Residue replacements in a minibinder against an SRPBCC family protein

The target is an SRPBCC family protein from Acidimicrobiales.

Target sequence: MAFRIEVADDCLTVWLSGWDRLMNGRRRLRFESSAVRRVSVDARGPLEDEVEHRALGVGTHDGAKRPGRRRVGSMIGRAVVGRQFWAVGAGPPSTRLLVLDLGLPPFARAVLEVDDVDAVAARLTATAGRS

Starting binder sequence: VSAEVFDRLNDAFDEFHDEAKDAGPAARRLLRLIDRLANEREAERFFRELRRFARRHGGPAGRAARRFDREWRRYLRAQQ

Backbone model:
Amino acid sequence: MAFRIEVADDCLTVWLSGWDRLMNGRRRLRFESSAVRRVSVDARGPLEDEVEHRALGVGTHDGAKRPGRRRVGSMIGRAVVGRQFWAVGAGPPSTRLLVLDLGLPPFARAVLEVDDVDAVAARLTATAGRS
Amino acid sequence: VSAEVFDRLNDAFDEFHDEAKDAGPAARRLLRLIDRLANEREAERFFRELRRFARRHGGPAGRAARRFDREWRRYLRAQQ
Repeated sequence: MAFRIEVADDCLTVWLSGWDRLMNGRRRLRFESSAVRRVSVDARGPLEDEVEHRALGVGTHDGAKRPGRRRVGSMIGRAVVGRQFWAVGAGPPSTRLLVLDLGLPPFARAVLEVDDVDAVAARLTATAGRS
Repeated sequence: VSAEVFDRLNDAFDEFHDEAKDAGPAARRLLRLIDRLANEREAERFFRELRRFARRHGGPAGRAARRFDREWRRYLRAQQ
């Protein structure tokens, strides 16, 4: 896949390569644990259902991508004020995703597909909001 | 570039990536190329190879390749 997620003690880094790097105009995003307000693990289905990818500029297509498709990039939804970043491969609605509540620009929320999601969530929760 | 053009391009990529997995060695080679792109020059090379593939293949992967190339060209025009 064209994205990879690296978990360290004090940050989470999303590395982009290939098509995702080209289309997002960057090779990485870094999320400091100190900037994370809340960490949760949620099912893909409900998270995906609230996402409304509005056309910027002219015309709005029915904003949802087909369920279960890859999502790598900025998204806009109904439940979160502001932008949210998604890095999620193709998968079923039962896929368990890491959710980072960031609260502030450039992204209010990050939704990430990581290995060992419960362990990652526990590590980040232990350091979340600690400054 | 408008979100519509961007979304159509990315949908075309997703469709091609999905169809190419089981479409033989030439298609798998294209998947390796696109997974390692770093810049526009490499993208131009990829799309030259994609067009060659599309002319030679008539199944779902070929159709997806033709659509992907079409949306890429539209995206490039929108960038100007």

All structures and binding effects described here are computed predictions, and none has been measured.

1. The first design is F13L/D14G/Y75F. In the starting binder, F13 in helix 1 rests against target W19, D14 forms salt bridges with target K65 and R70, and Y75 in helix 4 contacts target M23. The combination appears to impair predicted binding, and no reliable bound arrangement emerges. Losing an aromatic ring, losing an acid and placing glycine in a helix could each contribute, but their effects cannot be separated. The starting binder remains the current lead.

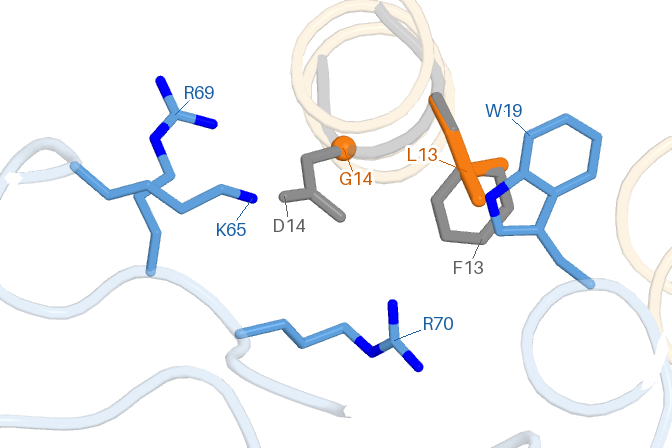
F13L/D14G is overlaid on the earlier pose near target W19, K65, R69 and R70, with old side chains in gray, new ones in orange and target residues in blue. These views use one predicted model apiece and draw its polar contacts as dashes; some don't hold up in repeat predictions, and the text doesn't count them.

2. A3E replaces a helix 1 alanine that only grazes target R54 and L56. The A3E form is predicted to grip the target less tightly and is dropped. It cannot be placed on the target with confidence. Although glutamate could in principle pair with target R54, a longer, charged side chain may not fit here.

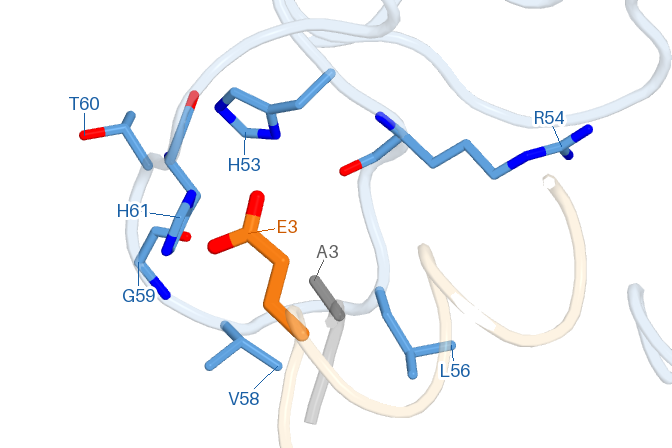
A3E is shown with target H53, R54, L56 and H61.

3. L37Y alters a loop residue that lies against target G18 and shares a backbone hydrogen bond with it. With this replacement, the complex is expected to be less stable, so leucine stays. The model finds no dependable pose. A plausible reason is that the bulkier ring hinders the close approach that the backbone bond requires.

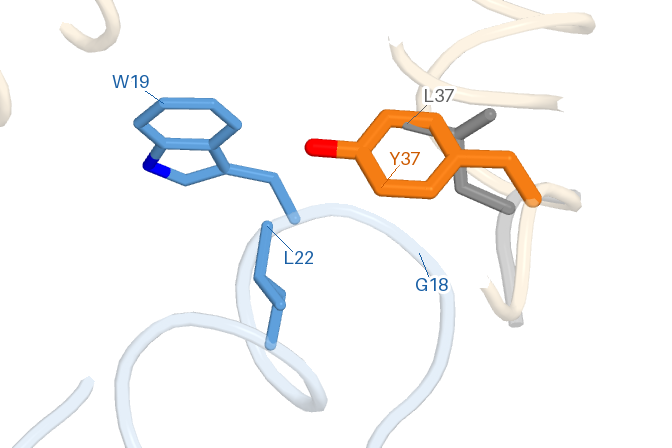
L37Y is shown with target G18, W19 and L22.

4. H17R/A38K/F68L changes H17 in helix 1, which brushes target M1, A38 in the loop, which brushes target R21, and F68 in helix 4, which sits against target W19. Our model suggests that the set has little effect on recognition, and it is not retained. Binder K38 contacts target R21 and makes a backbone hydrogen bond to it, but R17 lands near the like charge of target R70. Target W19 loses most contact with binder position 68 and its packing with I34 and W72, while gaining L37. Binder A43 also meets target L22. Gains and losses may roughly cancel.

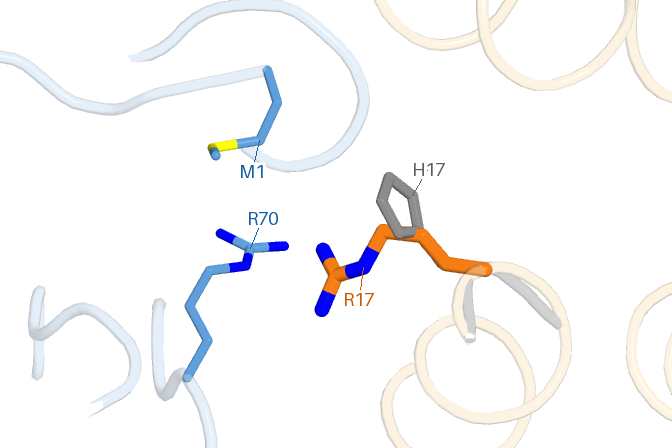
H17R is shown with target M1 and R70, with the old binder overlaid on the new pose.

5. F13Y adds a hydroxyl to the binder ring that meets target W19. Relative to the current lead, predicted binding improves, and F13Y is carried forward. Tyrosine keeps the W19 contact, while binder D14 loses its salt bridge to target R70. These contacts do not explain the gain.

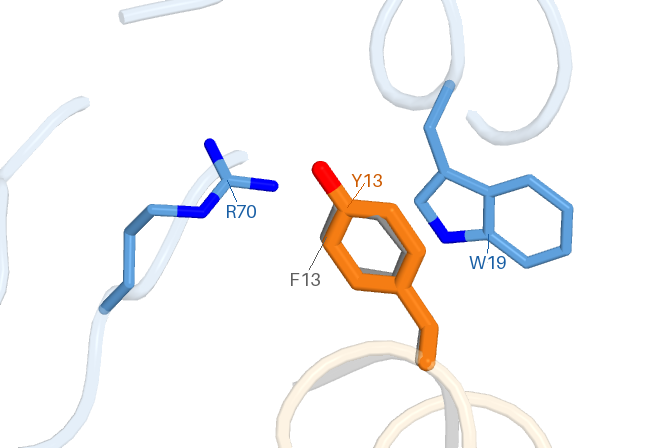
F13Y is shown with target W19 and R70.

6. R36A shortens a helix 2 residue that has only marginal contact with target G18. It appears to have essentially no effect on predicted binding and is not adopted. Alanine is equally peripheral, and binder D14 regains its bridge to target R70. The arginine side chain probably contributes little.

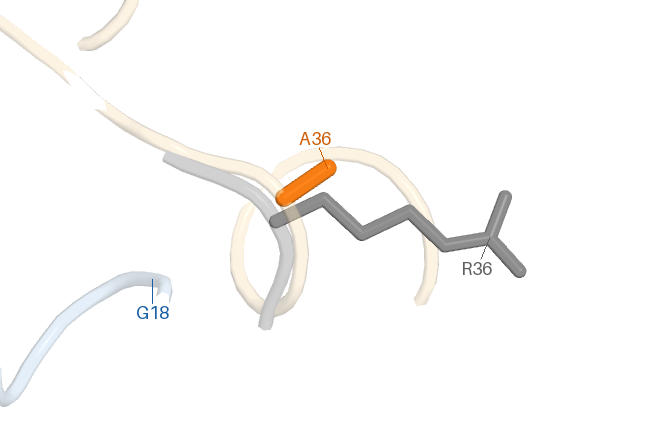
R36A is shown with target G18.

7. F6V replaces a helix 1 ring that leans on target M23. The F6V form is modelled to grip the target more tightly and becomes the current lead. Valine scarcely reaches M23, and the bridge from binder D14 to target R70 returns. That bridge also returns with R36A without benefit, so a likelier explanation is that the smaller side chain lets helix 1 settle more comfortably.

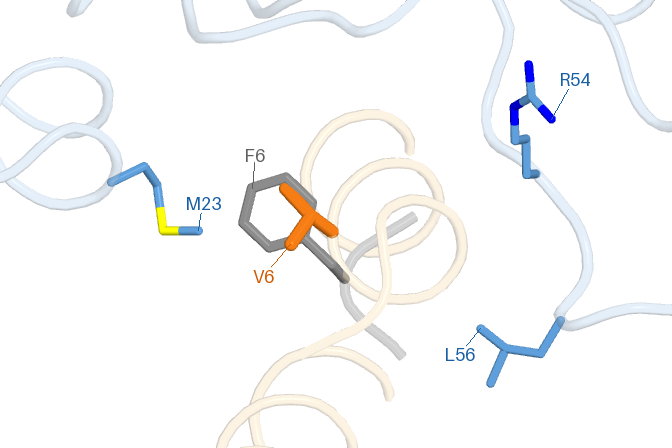
F6V is shown with target M23, R54 and L56.

8. D14E lengthens the binder acid paired with target R70. The resulting complex is expected to be more stable, and the replacement is kept. E14 preserves the bridge. Further along the helix, binder A3 gains a backbone hydrogen bond to target R54 and contact with H61, and binder D7 pairs with target R66. Binder I34 loses its backbone bond to target W19. The extra reach may let helix 1 hold the bridge while engaging more of this basic surface.

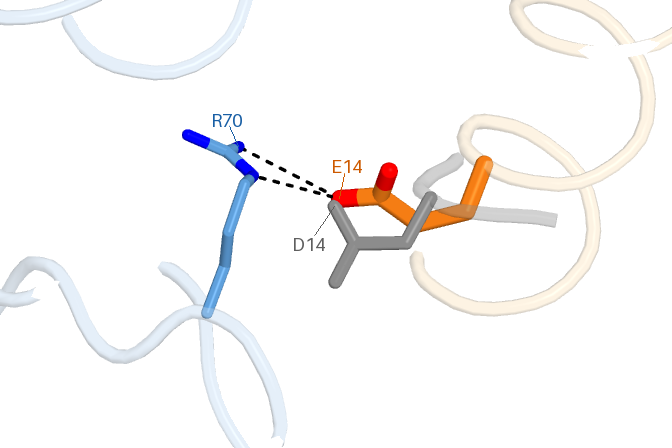
D14E is shown with target R70.

9. Y13F removes the hydroxyl from the binder ring beside target W19. Our model suggests that this strongly hinders recognition, and tyrosine stays. F13 still meets W19, but binder A3 loses its backbone bond to target R54, and binder D7 loses its bridges to target R54 and R66. In this background, the hydroxyl may influence the seating of the whole helix.

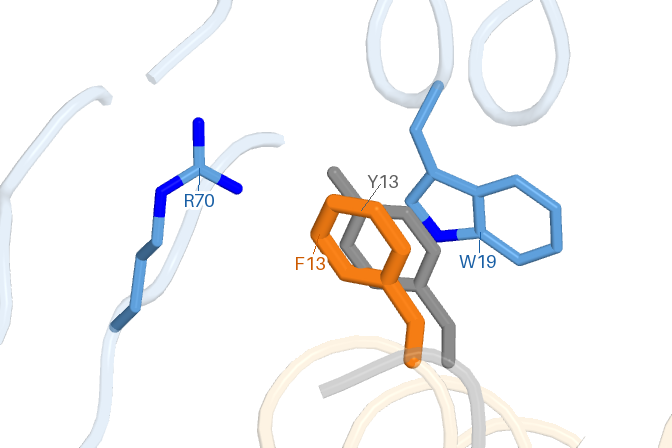
Y13F is shown with target W19 and R70.

10. E40L changes a helix 3 residue at the fringe of target L22. Predicted binding is about unchanged, and the current lead stands. Leucine makes no closer contact, although binder N10 gains a hydrogen bond to the backbone of target G57. Position 40 seems too peripheral for added hydrophobicity to help.

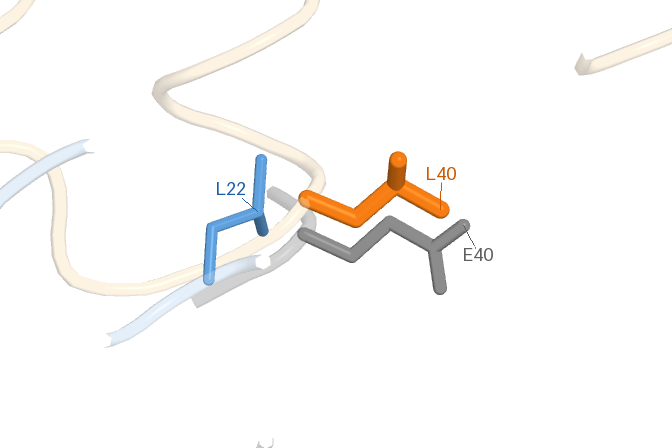
E40L is shown with target L22.

11. V6W/L9Y/A38E alters V6, which now lies against target R54, L9, which contacts target W19 and M23, and A38, which now rests on target R21. The combination appears to impair predicted binding severely and is discarded. No credible complex is obtained. Larger rings on the contact face of helix 1 may crowd the target, though A38E could also contribute.

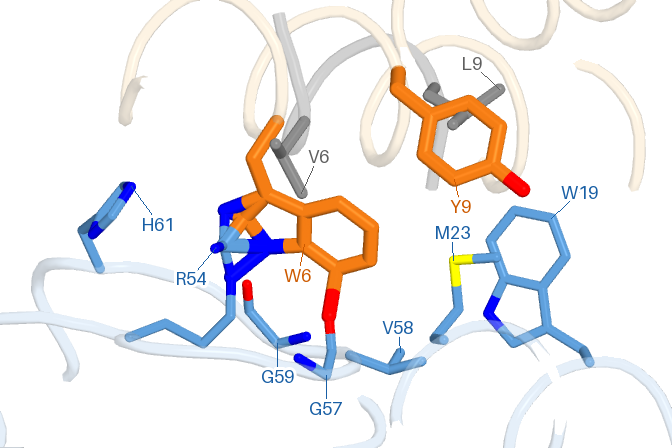
V6W/L9Y is shown with target W19, M23, R54 and H61.

12. N39D puts a negative charge on a loop residue that just skims target L22. The N39D form is predicted to grip the target about as tightly and is not kept. Aspartate remains at the margin and forms no salt bridge, which probably explains the indifference.

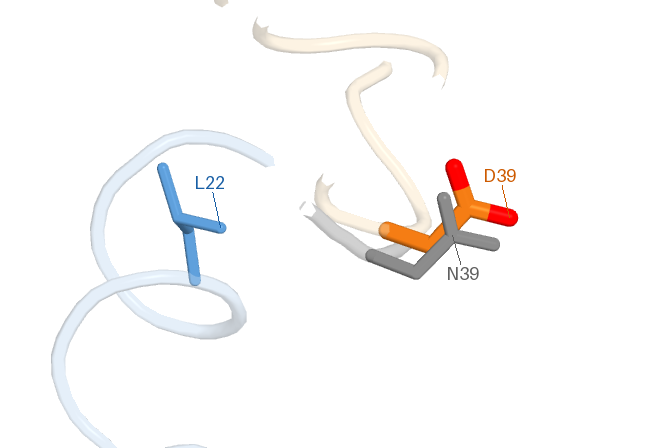
N39D is shown with target L22.

13. Y13L exchanges the binder ring against target W19 for an aliphatic side chain. The complex is expected to be much less stable, and the replacement is rejected. L13 touches target M1 as well as W19, and binder I34 trades packing with W19 for a backbone bond. Binder H17 and D7 gain contacts with target M1 and H61, respectively, but the bridges from D7 to target R66 and from E14 to target R70 disappear. Leucine may seat the helix in a way that compromises these charge pairs.

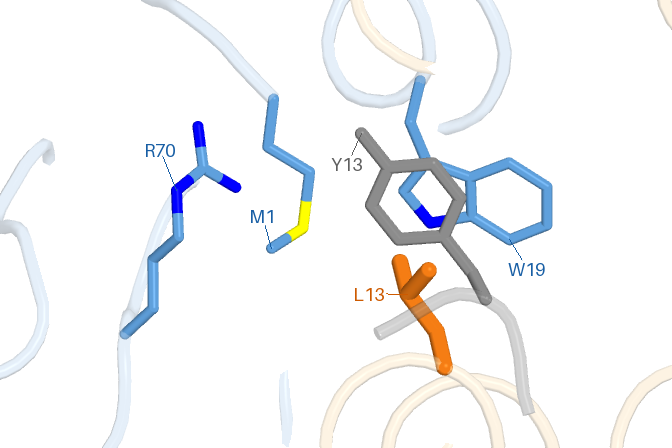
Y13L is shown with target M1, W19 and R70.

14. Y13F/D22R/E42T combines a change at the target W19 contact with replacements of D22 in helix 1 and E42 in helix 3, neither of which consistently touches the target. Our model suggests that the set enhances recognition, and all three replacements enter the current lead. F13 keeps the W19 contact, while R22 and T42 stay off the interface. Binder E14 switches from target R70 to R69, and binder L37 gains target W19 and L22. Binder I34 loses its packing with target W19, and D35 its backbone bond with target G18. Because Y13F alone is strongly unfavorable, D22R, E42T or both presumably act indirectly, perhaps through the arrangement of the helices.

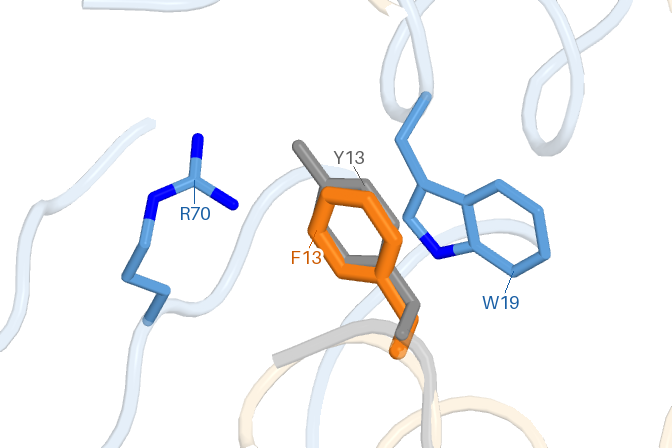
Y13F is shown with target W19 and R70.

15. D7E extends a helix 1 acid that bridges target R54 and R66 and hydrogen-bonds to the backbone of target H61. Predicted binding deteriorates, so aspartate is retained. E7 keeps the R66 bridge and lies against target T60 and H61, but gives up its other polar links. Binder A3 also loses its backbone bond to target R54. The shorter acid seems better matched to this cluster of partners.

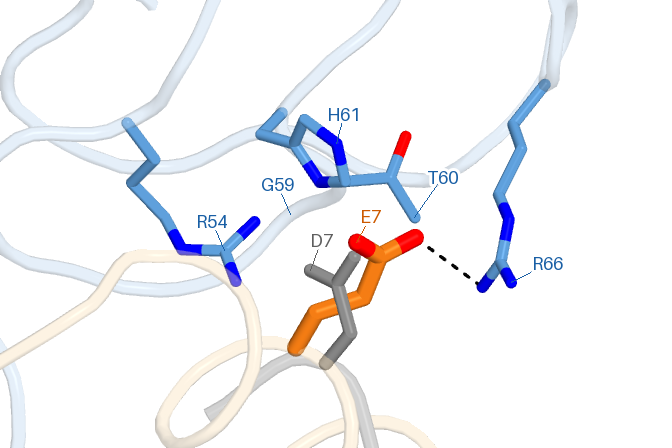
D7E is shown with target R54, T60, H61 and R66.

16. E14N substitutes a shorter, neutral amide for the binder acid paired with target R69. It appears to weaken predicted binding greatly and is set aside. N14 makes only faint contact with target M1, and the backbone bond from binder A3 to target R54 is lost. Both charge and reach probably matter here.

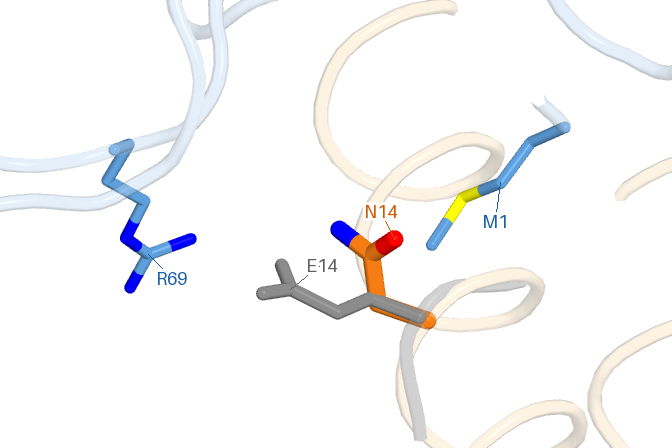
E14N is shown with target M1 and R69.

17. A3Y/E14T/A43H changes A3, which contacts target H61 and bonds through the backbone to R54, E14, which pairs with target R69, and A43 in helix 3, which sits against target L22. This form is predicted to grip the target far less tightly and is not pursued. Its bound position is unresolved. Removing the acid may suffice, as E14N suggests, but enlarging either alanine could add crowding.

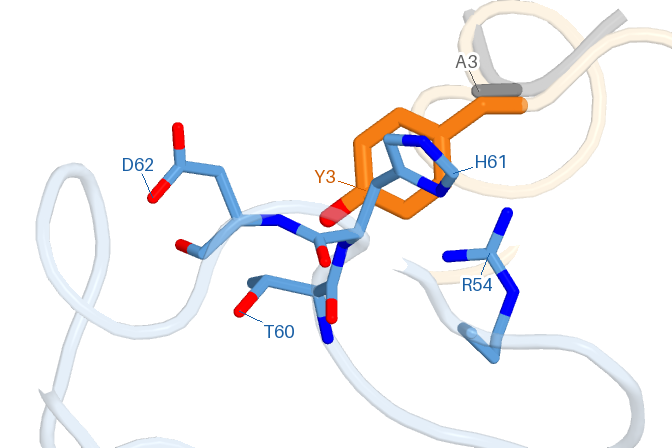
A3Y is overlaid on the earlier pose near target R54, T60, H61 and D62.

18. F13L removes the binder ring that adjoins target W19. The complex is expected to be less stable, and phenylalanine stays. L13 contacts target M1 and W19. Binder D35 and L37 gain hydrogen bonds to the backbone of target M1 and G18, respectively, and binder F47 reaches target W19. These additions do not explain the decline, but as with Y13L, the tryptophan seems better served by an aromatic partner.

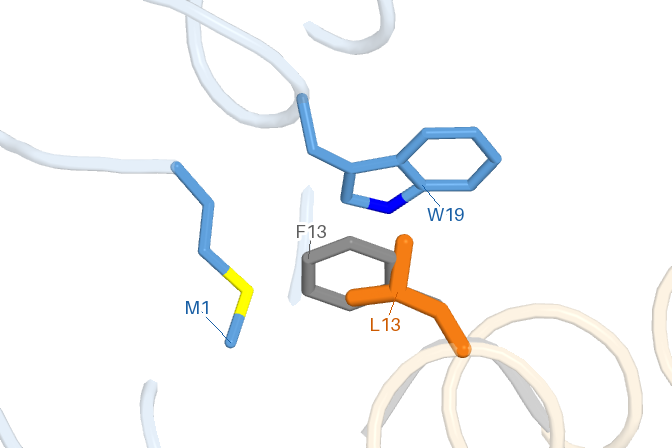
F13L is shown with target M1 and W19.

19. A3W/D11V/E14Q replaces A3, next to target R54 and H61, D11, which bridges target R66 and R69, and E14, which bridges target R69. Our model suggests that the set hinders recognition, and the current lead stands. W3 keeps the H61 contact but not the R54 bond, while V11 and Q14 only graze the target arginines. Binder D7 also loses its links to target R54 and the H61 backbone. Weaker charge complementarity is a likely cause, although no single replacement is isolated.

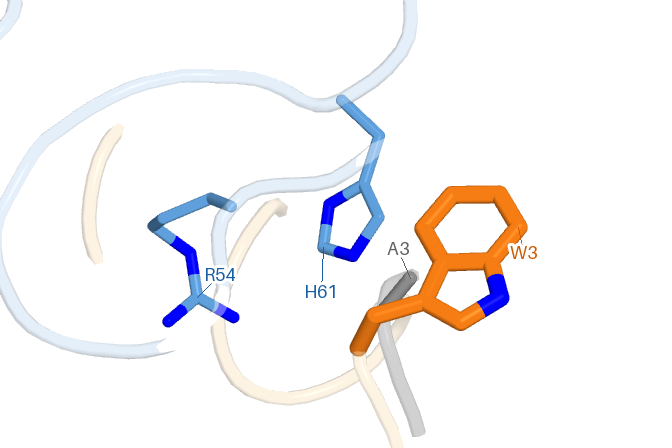
A3W is shown with target R54 and H61.

The best design overall is design 14, which differs from the start by F6V/D14E/D22R/E42T. It is predicted to bind far better than the starting binder, with a confidently modelled interface.

Final binder sequence: VSAEVVDRLNDAFEEFHDEAKRAGPAARRLLRLIDRLANERTAERFFRELRRFARRHGGPAGRAARRFDREWRRYLRAQQ

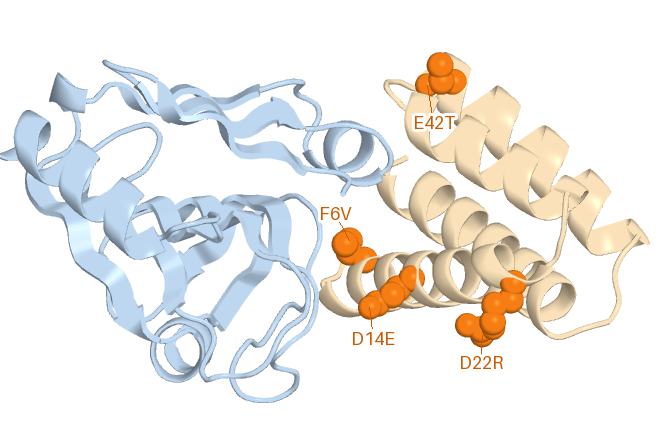
The final complex is shown with the target in pale blue, the binder in pale orange and side chains that differ from the start as orange spheres.

The predictions favor a binder that covers the target's hydrophobic W19, L22 and M23 patch. Binder L9, F13, L37, F68 and W72 surround W19, with a hydrogen bond from N10, while A43 and Y75 extend the cover to L22 and M23. Position 13 does best with an aromatic ring, though the merit of tyrosine or phenylalanine may depend on the rest of the binder. Position 37 prefers leucine to tyrosine.

The predictions also favor acids along helix 1, facing target R54, R66 and R69. Length matters, with aspartate preferred at position 7 and glutamate at position 14, and D11 sits between them. Nearby, small side chains suit positions 3 and 6. Changes to avoid are neutralizing position 14, placing leucine at 13 or glutamate at 3 and, less certainly, adding large rings at 3, 6 or 9. Peripheral positions 36, 39 and 40 tolerate the replacements tried but offer no predicted gain.